Designing a minibinder for a YkuD domain-containing protein

A tryptophan, set in a loop just after an aspartate and a lysine, is the most distinctive residue of this site on a YkuD domain-containing protein from Pseudomonadota. The binder is a helical protein of 92 residues. All structures and binding changes described here are computed, and none has been measured in the lab.

Target sequence: MKTFATLLLLLPFATACVSGPSKSELDAEVKRLCAIDGGIKVYETVTLPAGRFDKWGNVGIPNKKYAKPTDEYYYESEDHYYRQGNPTFLRSRSWIVRRSDGKILGESIRYGRGGGDLPGPWHGSSFDCPPIADAEGKLESLIFLNGDKK

Starting binder sequence: MKEFIKRLKKLLEEILEMLDKGSDDVSIGLEELKEFEKENPNFFKEAFEEVIELLEDYIKAMKMDVELLKYNKMREAKKAVKKMIKELDKEE

Computed backbone of the complex, before any changes:
Amino acid sequence: MKTFATLLLLLPFATACVSGPSKSELDAEVKRLCAIDGGIKVYETVTLPAGRFDKWGNVGIPNKKYAKPTDEYYYESEDHYYRQGNPTFLRSRSWIVRRSDGKILGESIRYGRGGGDLPGPWHGSSFDCPPIADAEGKLESLIFLNGDKK
Amino acid sequence: MKEFIKRLKKLLEEILEMLDKGSDDVSIGLEELKEFEKENPNFFKEAFEEVIELLEDYIKAMKMDVELLKYNKMREAKKAVKKMIKELDKEE
Repeated sequence: MKTFATLLLLLPFATACVSGPSKSELDAEVKRLCAIDGGIKVYETVTLPAGRFDKWGNVGIPNKKYAKPTDEYYYESEDHYYRQGNPTFLRSRSWIVRRSDGKILGESIRYGRGGGDLPGPWHGSSFDCPPIADAEGKLESLIFLNGDKK
Repeated sequence: MKEFIKRLKKLLEEILEMLDKGSDDVSIGLEELKEFEKENPNFFKEAFEEVIELLEDYIKAMKMDVELLKYNKMREAKKAVKKMIKELDKEE
């Protein structure tokens, strides 16, 4: 009788020790999801006249929210939060659309964890896949090719 | 008007540099850009609205511990600033 009652009192304590995901657990999930569908996929390239490229080498594809009806191409984006707050865990997807036929020409999918550090006076950490350093302008530059370059 | 466009392009190029560096000075640059908008409120109205909104979004993101979000908003703001500079170049 006493040993049975003692075991019942211990069960709630075991379940009460379960906590939310750690930084390490979320970073592992970032890596796992990133390996499945992270990064850039190009479905079609488009060669454009050199005059469409600015002095930085970009076409300047507008967001759909600001695109004019005369813009041949625009991008859209979507953020999906698996977890808000601290830590934050999100998936970010952006894609480029051709207006004339509605075709998606390419997309970029990225995963990120923000925060989840011990409380203190320090700045929060992050983990992202693909690495942020790899990402400057790359989707647009892989889809739109300058016709004057061989 | 030529002097106005020259000063505006210079400010936009400075804002672009602040975005590249992740500088907090971008909020000062945004306030200066709003003064340019007030000076000629019908000039490039849609471009001003886009750039101002995206810079405000970036400034909000800078306060967060989510590097992916900060990066995404920085990229969007840079694209809009570069587009506006390109359009202003055509006015000369």

At the start, binder Leu16, Lys82 and Ile85 rest against that tryptophan, target Trp56. The binder's third helix meets target Lys65 and Tyr66, while its fourth helix and the preceding loop lie across the target's strands. Each variant is made from the parent, the best design so far.

If Val66 to Phe and Glu67 to Asp were made, would binding to the target suffer?

Prediction: No, binding would improve. In the binder's loop, Val66 touches only target Thr88, whereas the phenyl ring also reaches Leu90, Gly112, Arg113 and Gly114. Glycines leave backbone exposed, which may suit a flat ring. Binder Asp67 adds hydrogen bonds to target Ser126, despite sitting near the like charge of target Asp128. The two substitutions share the credit, and this variant becomes the parent.

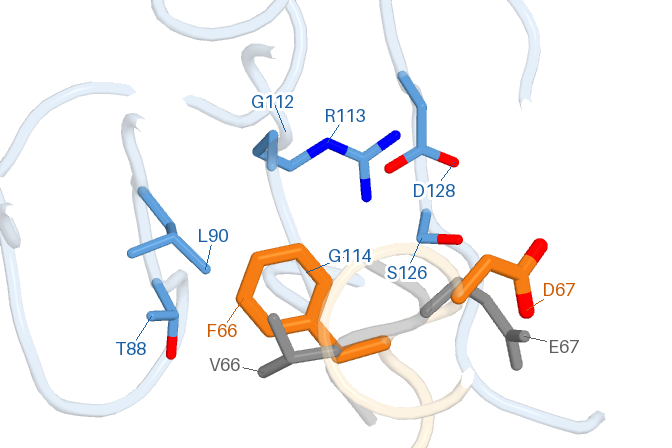
Val66 to Phe and Glu67 to Asp near target Thr88, Leu90, Gly114 and Ser126, with old side chains gray, new ones orange and target residues blue. Only one of the repeated predictions is pictured each time, with dashes for its possible hydrogen bonds; a bond that most other predictions lack is treated as absent in the text.

Would Glu50 to His with Arg75 to Lys be considered an affinity-maturing change?

Prediction: No, affinity stays flat. In the third helix, histidine lies against target Tyr66 just as glutamate does. In the fourth, Arg75 only grazes target Ser94, and lysine finds no lasting partner. With little altered at either position, the parent stays.

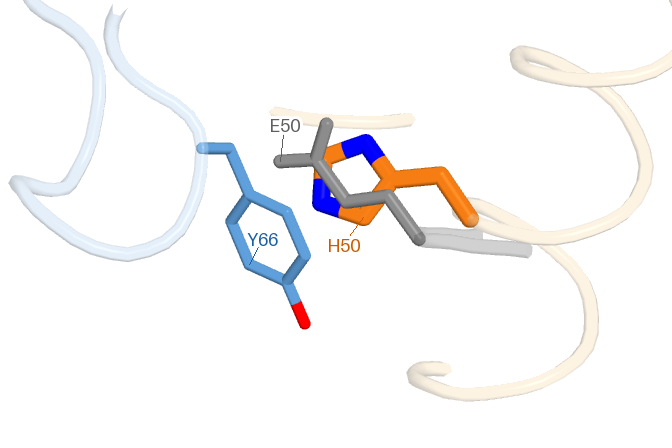
Glu50 to His beside target Tyr66.

What do Phe66 to Tyr and Lys82 to Arg do to the interaction with the target?

Prediction: They loosen it greatly. The binder's new tyrosine keeps target Thr88 and Gly114 but loses Leu90, Gly112 and Arg113, and binder Leu68 loses its backbone hydrogen bond to target Asp128. Arg82 preserves the lysine's contact with target Trp56 and salt bridge to Glu136. A poorly accommodated hydroxyl is therefore a plausible cause, though the arginine cannot be cleared. Neither is kept.

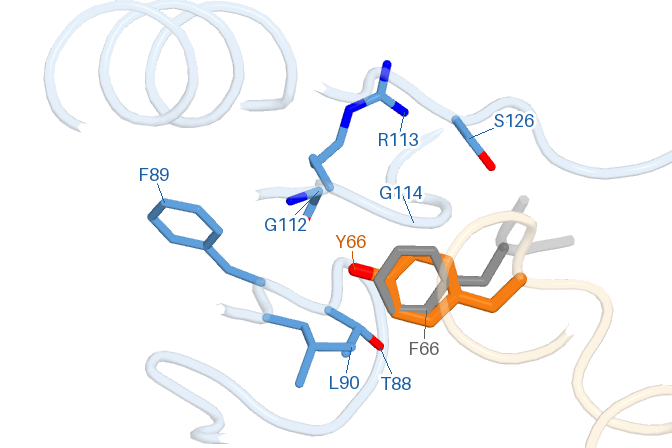
Phe66 to Tyr near target Thr88, Leu90 and Gly112 to Gly114.

Is binding enhanced in the variant with Leu16 to Phe and Lys86 to Pro?

Prediction: No, it is diminished. In the first helix, Phe16 gives up leucine's packing against target Trp56 and merely brushes Glu136. Pro86 loses the lysine's contact with target Asp54, and proline, lacking a backbone amide hydrogen, may also disturb the fourth helix. Either could be responsible, and both are dropped.

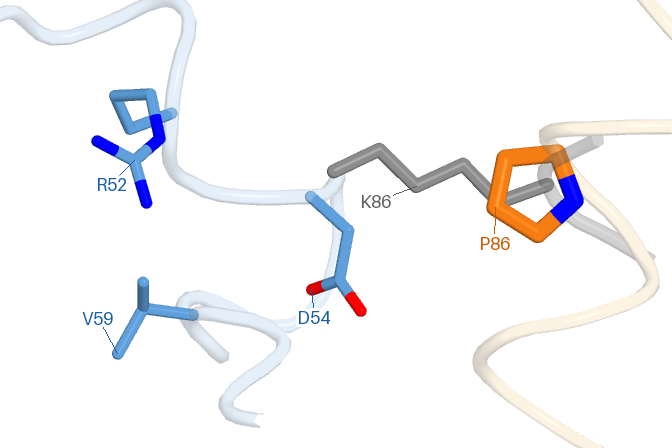
Lys86 to Pro near target Arg52 and Asp54.

Does the Lys86 to Phe variant outperform the parent at binding?

Prediction: Yes, it outperforms. Lysine lies against target Asp54, while phenylalanine covers both Asp54 and Arg52. Binder Lys83 also gains contact with target Gly60. Charged residues offer carbon surface as well as charge, and a broad ring probably uses that surface better. This single substitution joins the parent.

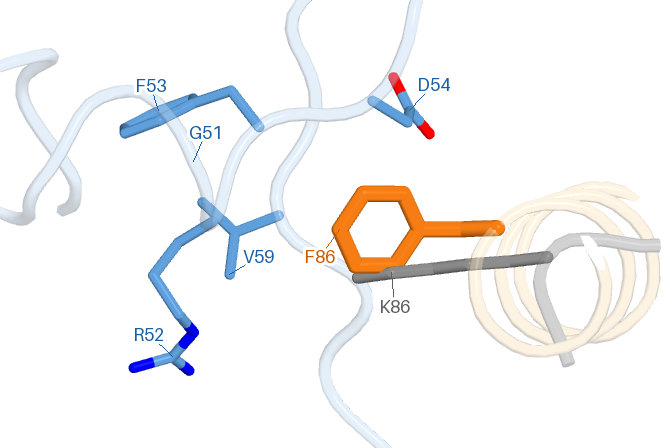
Lys86 to Phe beside target Arg52 and Asp54.

Is the Lys79 to Arg variant a poorer binder than the parent?

Prediction: No, it is an equivalent binder. From the fourth helix, either side chain rests on target Tyr75 and forms a salt bridge with target Glu140. Both supply a long stem and a positive tip, which seems to suit this spot. Lysine stays.

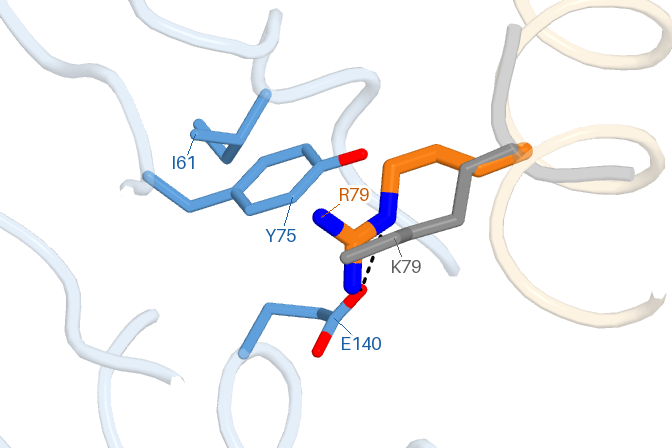
Lys79 to Arg near target Tyr75 and Glu140.

If Ala47 to Glu were made, would binding suffer?

Prediction: No, it would hold steady. Alanine in the third helix has no stable target contact, whereas glutamate reaches target Lys68 to form a salt bridge. The attraction may barely repay the cost of displacing water and restraining flexible side chains. The substitution is not adopted.

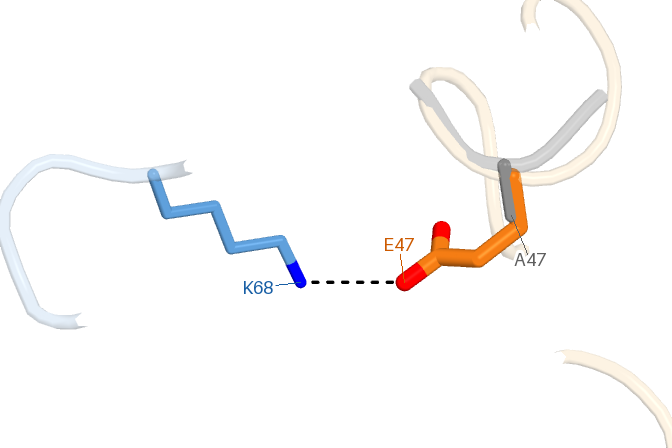
Ala47 to Glu beside target Lys68.

Would Glu53 to Ala with Leu69 to His mature the binder's affinity?

Prediction: No, affinity stays level. Ala53 gives up a salt bridge to target Lys65 and a hydrogen bond to target Tyr66, while position 69 only skims target Tyr81 with either residue. Binder Arg75, Lys78 and Lys82 gain contacts with target Glu136, which may offset the losses. The parent is unchanged.

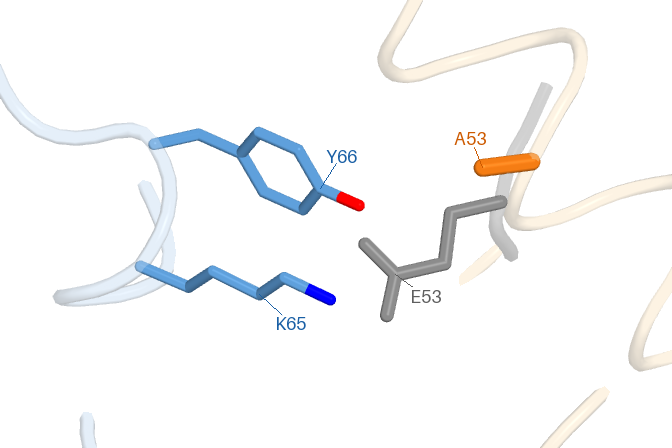
Glu53 to Ala near target Lys65 and Tyr66.

What does Tyr71 to Ser do to the interaction?

Prediction: Nothing notable; the interaction holds. This fourth-helix tyrosine packs against target Ile132 and Glu136 and hydrogen bonds to the backbone of Ala135 and Glu136. Serine keeps only the Ile132 contact, so the ring's other interactions seem to contribute little. Tyrosine is nevertheless retained.

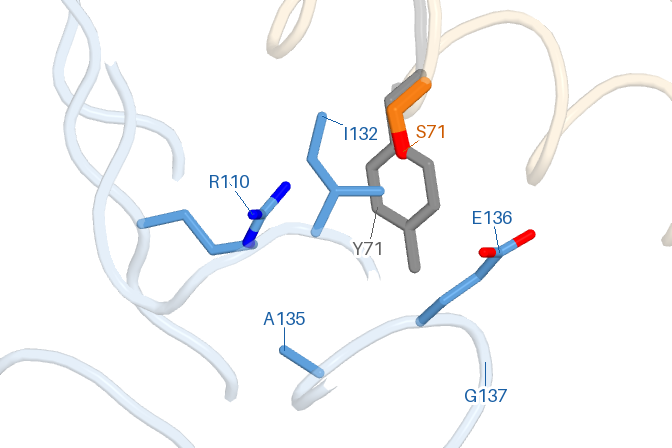
Tyr71 to Ser near target Ile132, Ala135 and Glu136.

Is binding enhanced by Asp65 to Glu together with Lys78 to His?

Prediction: No, it is essentially unaltered. In the binder's loop, Glu65 keeps the hydrogen bond to the backbone of target Gly124 but no longer touches His123. His78 loses the lysine's salt bridge to target Glu136, suggesting that this charge pair is dispensable. Neither substitution is carried forward.

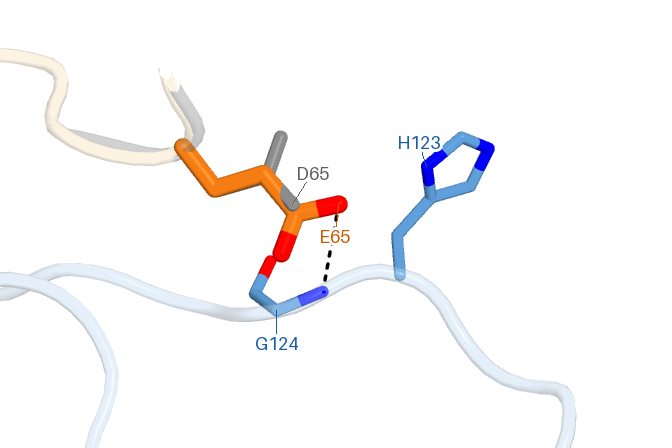
Asp65 to Glu beside target His123 and Gly124.

Does the Lys83 to Leu variant outperform the parent?

Prediction: Yes, it does. Both side chains reach from the fourth helix to target Gly60 and Pro62, so the partners are the same. The likely difference is chemical: leucine can cover this largely nonpolar loop without bringing a charge into it. Leu83 enters the parent.

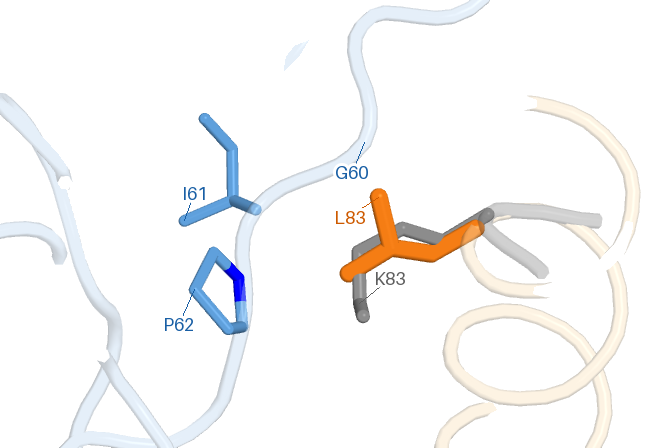
Lys83 to Leu against target Gly60, Ile61 and Pro62.

Is the variant with Leu69 to Phe and Phe86 to Glu a poorer binder than the parent?

Prediction: Yes, a poorer binder. Position 69 still hardly reaches target Tyr81. Glu86 trades the ring's packing on target Arg52 and Asp54 for glancing contacts, and its charge may be unwelcome near Asp54. The third helix also loses contacts with target Asn63 and Tyr66. The result fits a preference for phenylalanine at 86, though Phe69 may contribute, and both substitutions are discarded.

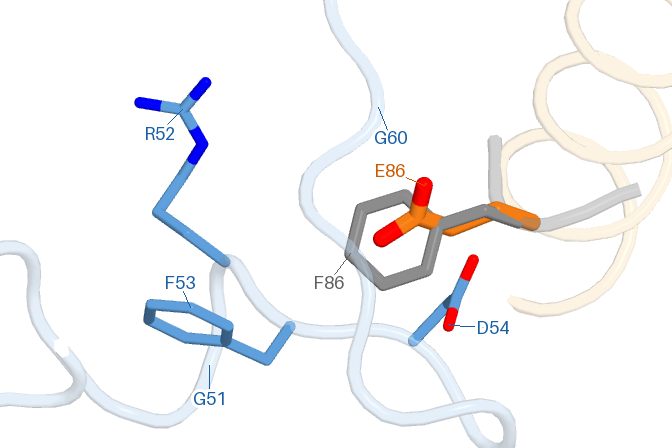
Phe86 to Glu near target Arg52, Asp54 and Gly60.

If Phe66 to Ile and Asp67 to Glu were made, would binding suffer?

Prediction: No, it would hold steady. Ile66 touches only target Thr88, and Glu67 loses the backbone hydrogen bond to target Ser126 but avoids the nearby charge of Asp128. This nearly reverses the earlier gain in contacts, and the contacts do not explain why it costs so little. It also suggests that lost packing alone cannot account for the tyrosine variant's large drop. Phe66 and Asp67 remain.

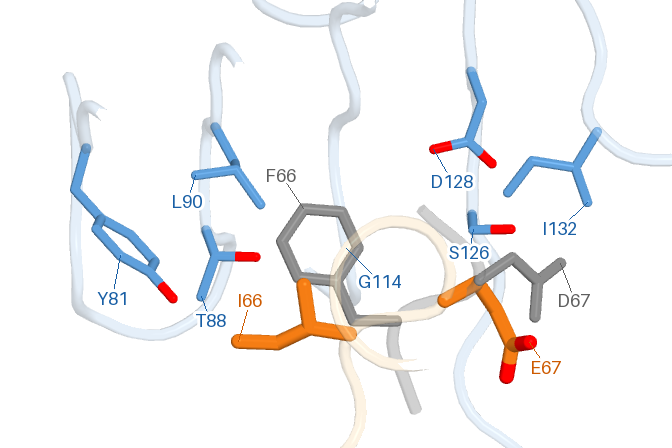
Phe66 to Ile and Asp67 to Glu near target Thr88, Leu90, Ser126 and Asp128.

Would Met74 to Lys count as an affinity-maturing change?

Prediction: No, affinity stays flat. Although position 74 belongs to the fourth helix, neither residue makes lasting contact with the target, so the added charge has no partner there. Methionine stays.

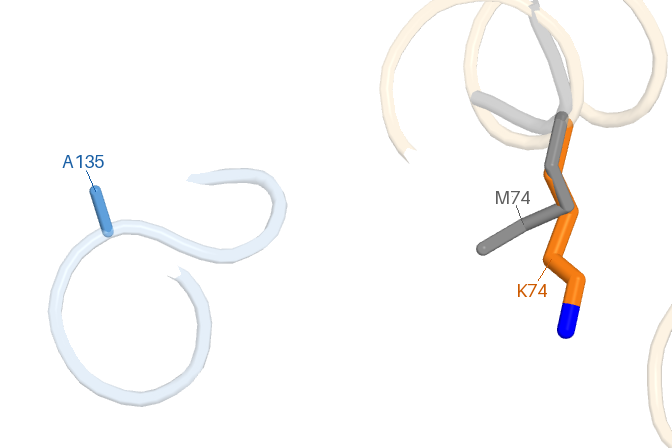
Met74 to Lys near target Ala135.

What do Glu53 to Asp and Arg75 to Thr do to the interaction?

Prediction: They tighten it. Asp53 gives up the salt bridge to target Lys65 but keeps its packing and hydrogen bond with target Tyr66. Thr75 settles against target Glu136, which arginine only brushes. Elsewhere, binder Glu46, Glu50 and Leu83 gain contact with target Lys68, Pro62 and Ile61, respectively. Shorter side chains may let the helices sit closer, although neither substitution is tested alone. This variant becomes the parent.

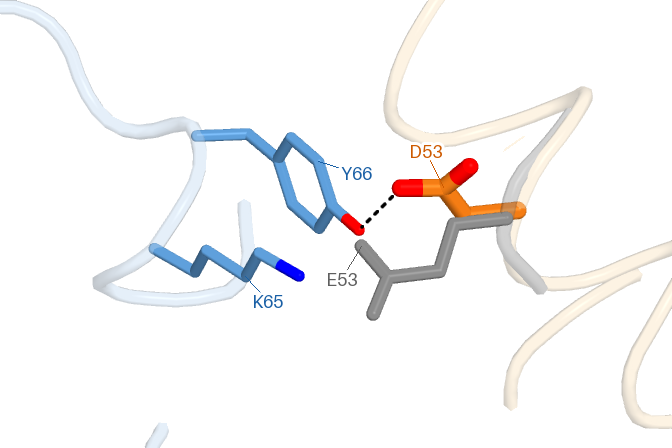
Glu53 to Asp beside target Lys65 and Tyr66.

Is binding enhanced in the variant with Glu13 to Gln and Glu76 to Tyr?

Prediction: No, it is essentially unaltered. Gln13, in the first helix, loses the salt bridge to target Lys55. Tyr76, in the fourth, still lies against target Tyr75 but replaces a hydrogen bond to Ser77 with packing. The effects may be small or may cancel, and both glutamates stay.

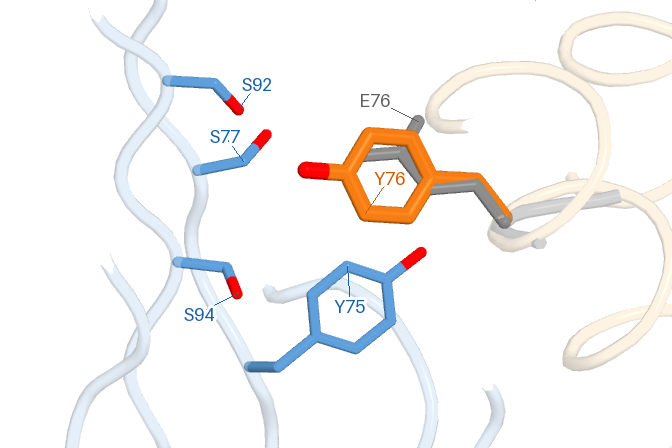
Glu76 to Tyr near target Tyr75 and Ser77.

Made in the current parent, does Tyr71 to Ser outperform it at binding?

Prediction: No, they perform alike. Here the tyrosine rests on target Arg110 and Ile132 and hydrogen bonds to the backbone of Asp134. Serine keeps Ile132 and hydrogen bonds to Arg110, while nearby contacts rearrange. Again the ring appears optional, and the parent stands.

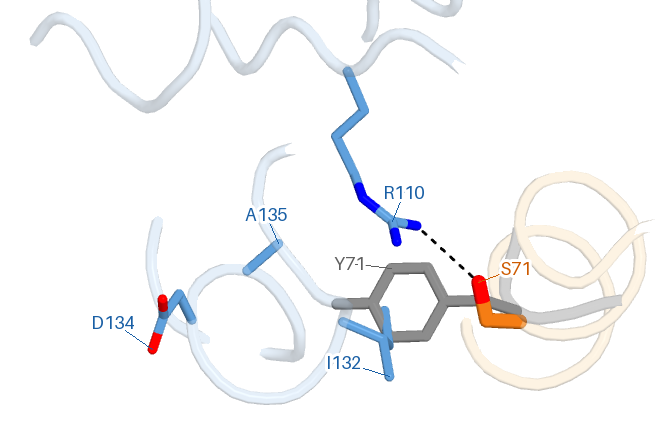
Tyr71 to Ser near target Arg110, Ile132 and Asp134.

Is the Glu76 to Asn variant a poorer binder than the parent?

Prediction: No, an equivalent one. Asparagine keeps contact with target Tyr75 but loses the hydrogen bond to Ser77. As with tyrosine at this position, that bond seems expendable. Glutamate is retained.

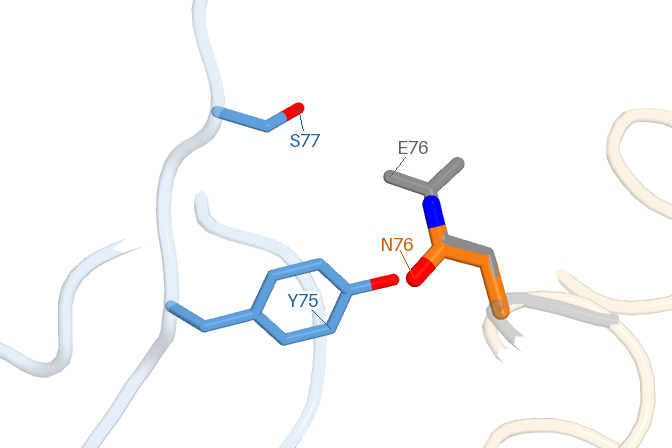
Glu76 to Asn beside target Tyr75 and Ser77.

The best design carries Glu53 to Asp, Val66 to Phe, Glu67 to Asp, Arg75 to Thr, Lys83 to Leu and Lys86 to Phe. It is predicted to bind far better than the starting design, with a confidently modelled interface.

Final binder sequence: MKEFIKRLKKLLEEILEMLDKGSDDVSIGLEELKEFEKENPNFFKEAFEEVIDLLEDYIKAMKMDFDLLKYNKMTEAKKAVKLMIFELDKEE

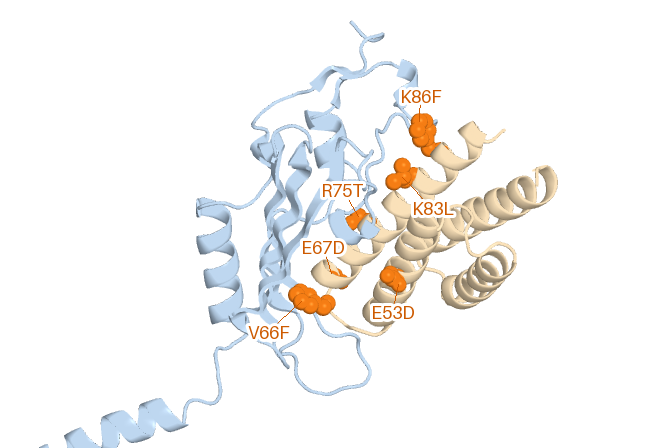
The whole final complex, with the target pale blue, the binder pale orange and side chains that differ from the start as orange spheres.

What does this target want from a binder? The predictions most clearly favor nonpolar side chains late in the fourth helix: leucine at 83 against target Gly60 to Pro62, and phenylalanine at 86 against target Arg52 and Asp54. They also favor the pairing of Phe66 with Asp67 over the target's strands, though isoleucine with glutamate does about as well, and the pairing of short side chains at 53 and 75.

Binder Leu16, Lys82 and Ile85 meet target Trp56 in both the starting and final models, and binder Leu68 packs against target Leu90 and Arg110, although none is tested alone. Binder position 79 accepts either lysine or arginine opposite target Glu140, and positions 71, 74 and 76 tolerate change. Individual salt bridges and hydrogen bonds often come and go with little computed effect. The combinations the predictions disfavor are binder Tyr66 with Arg82 above all, then Phe16 with Pro86, and Phe69 with Glu86.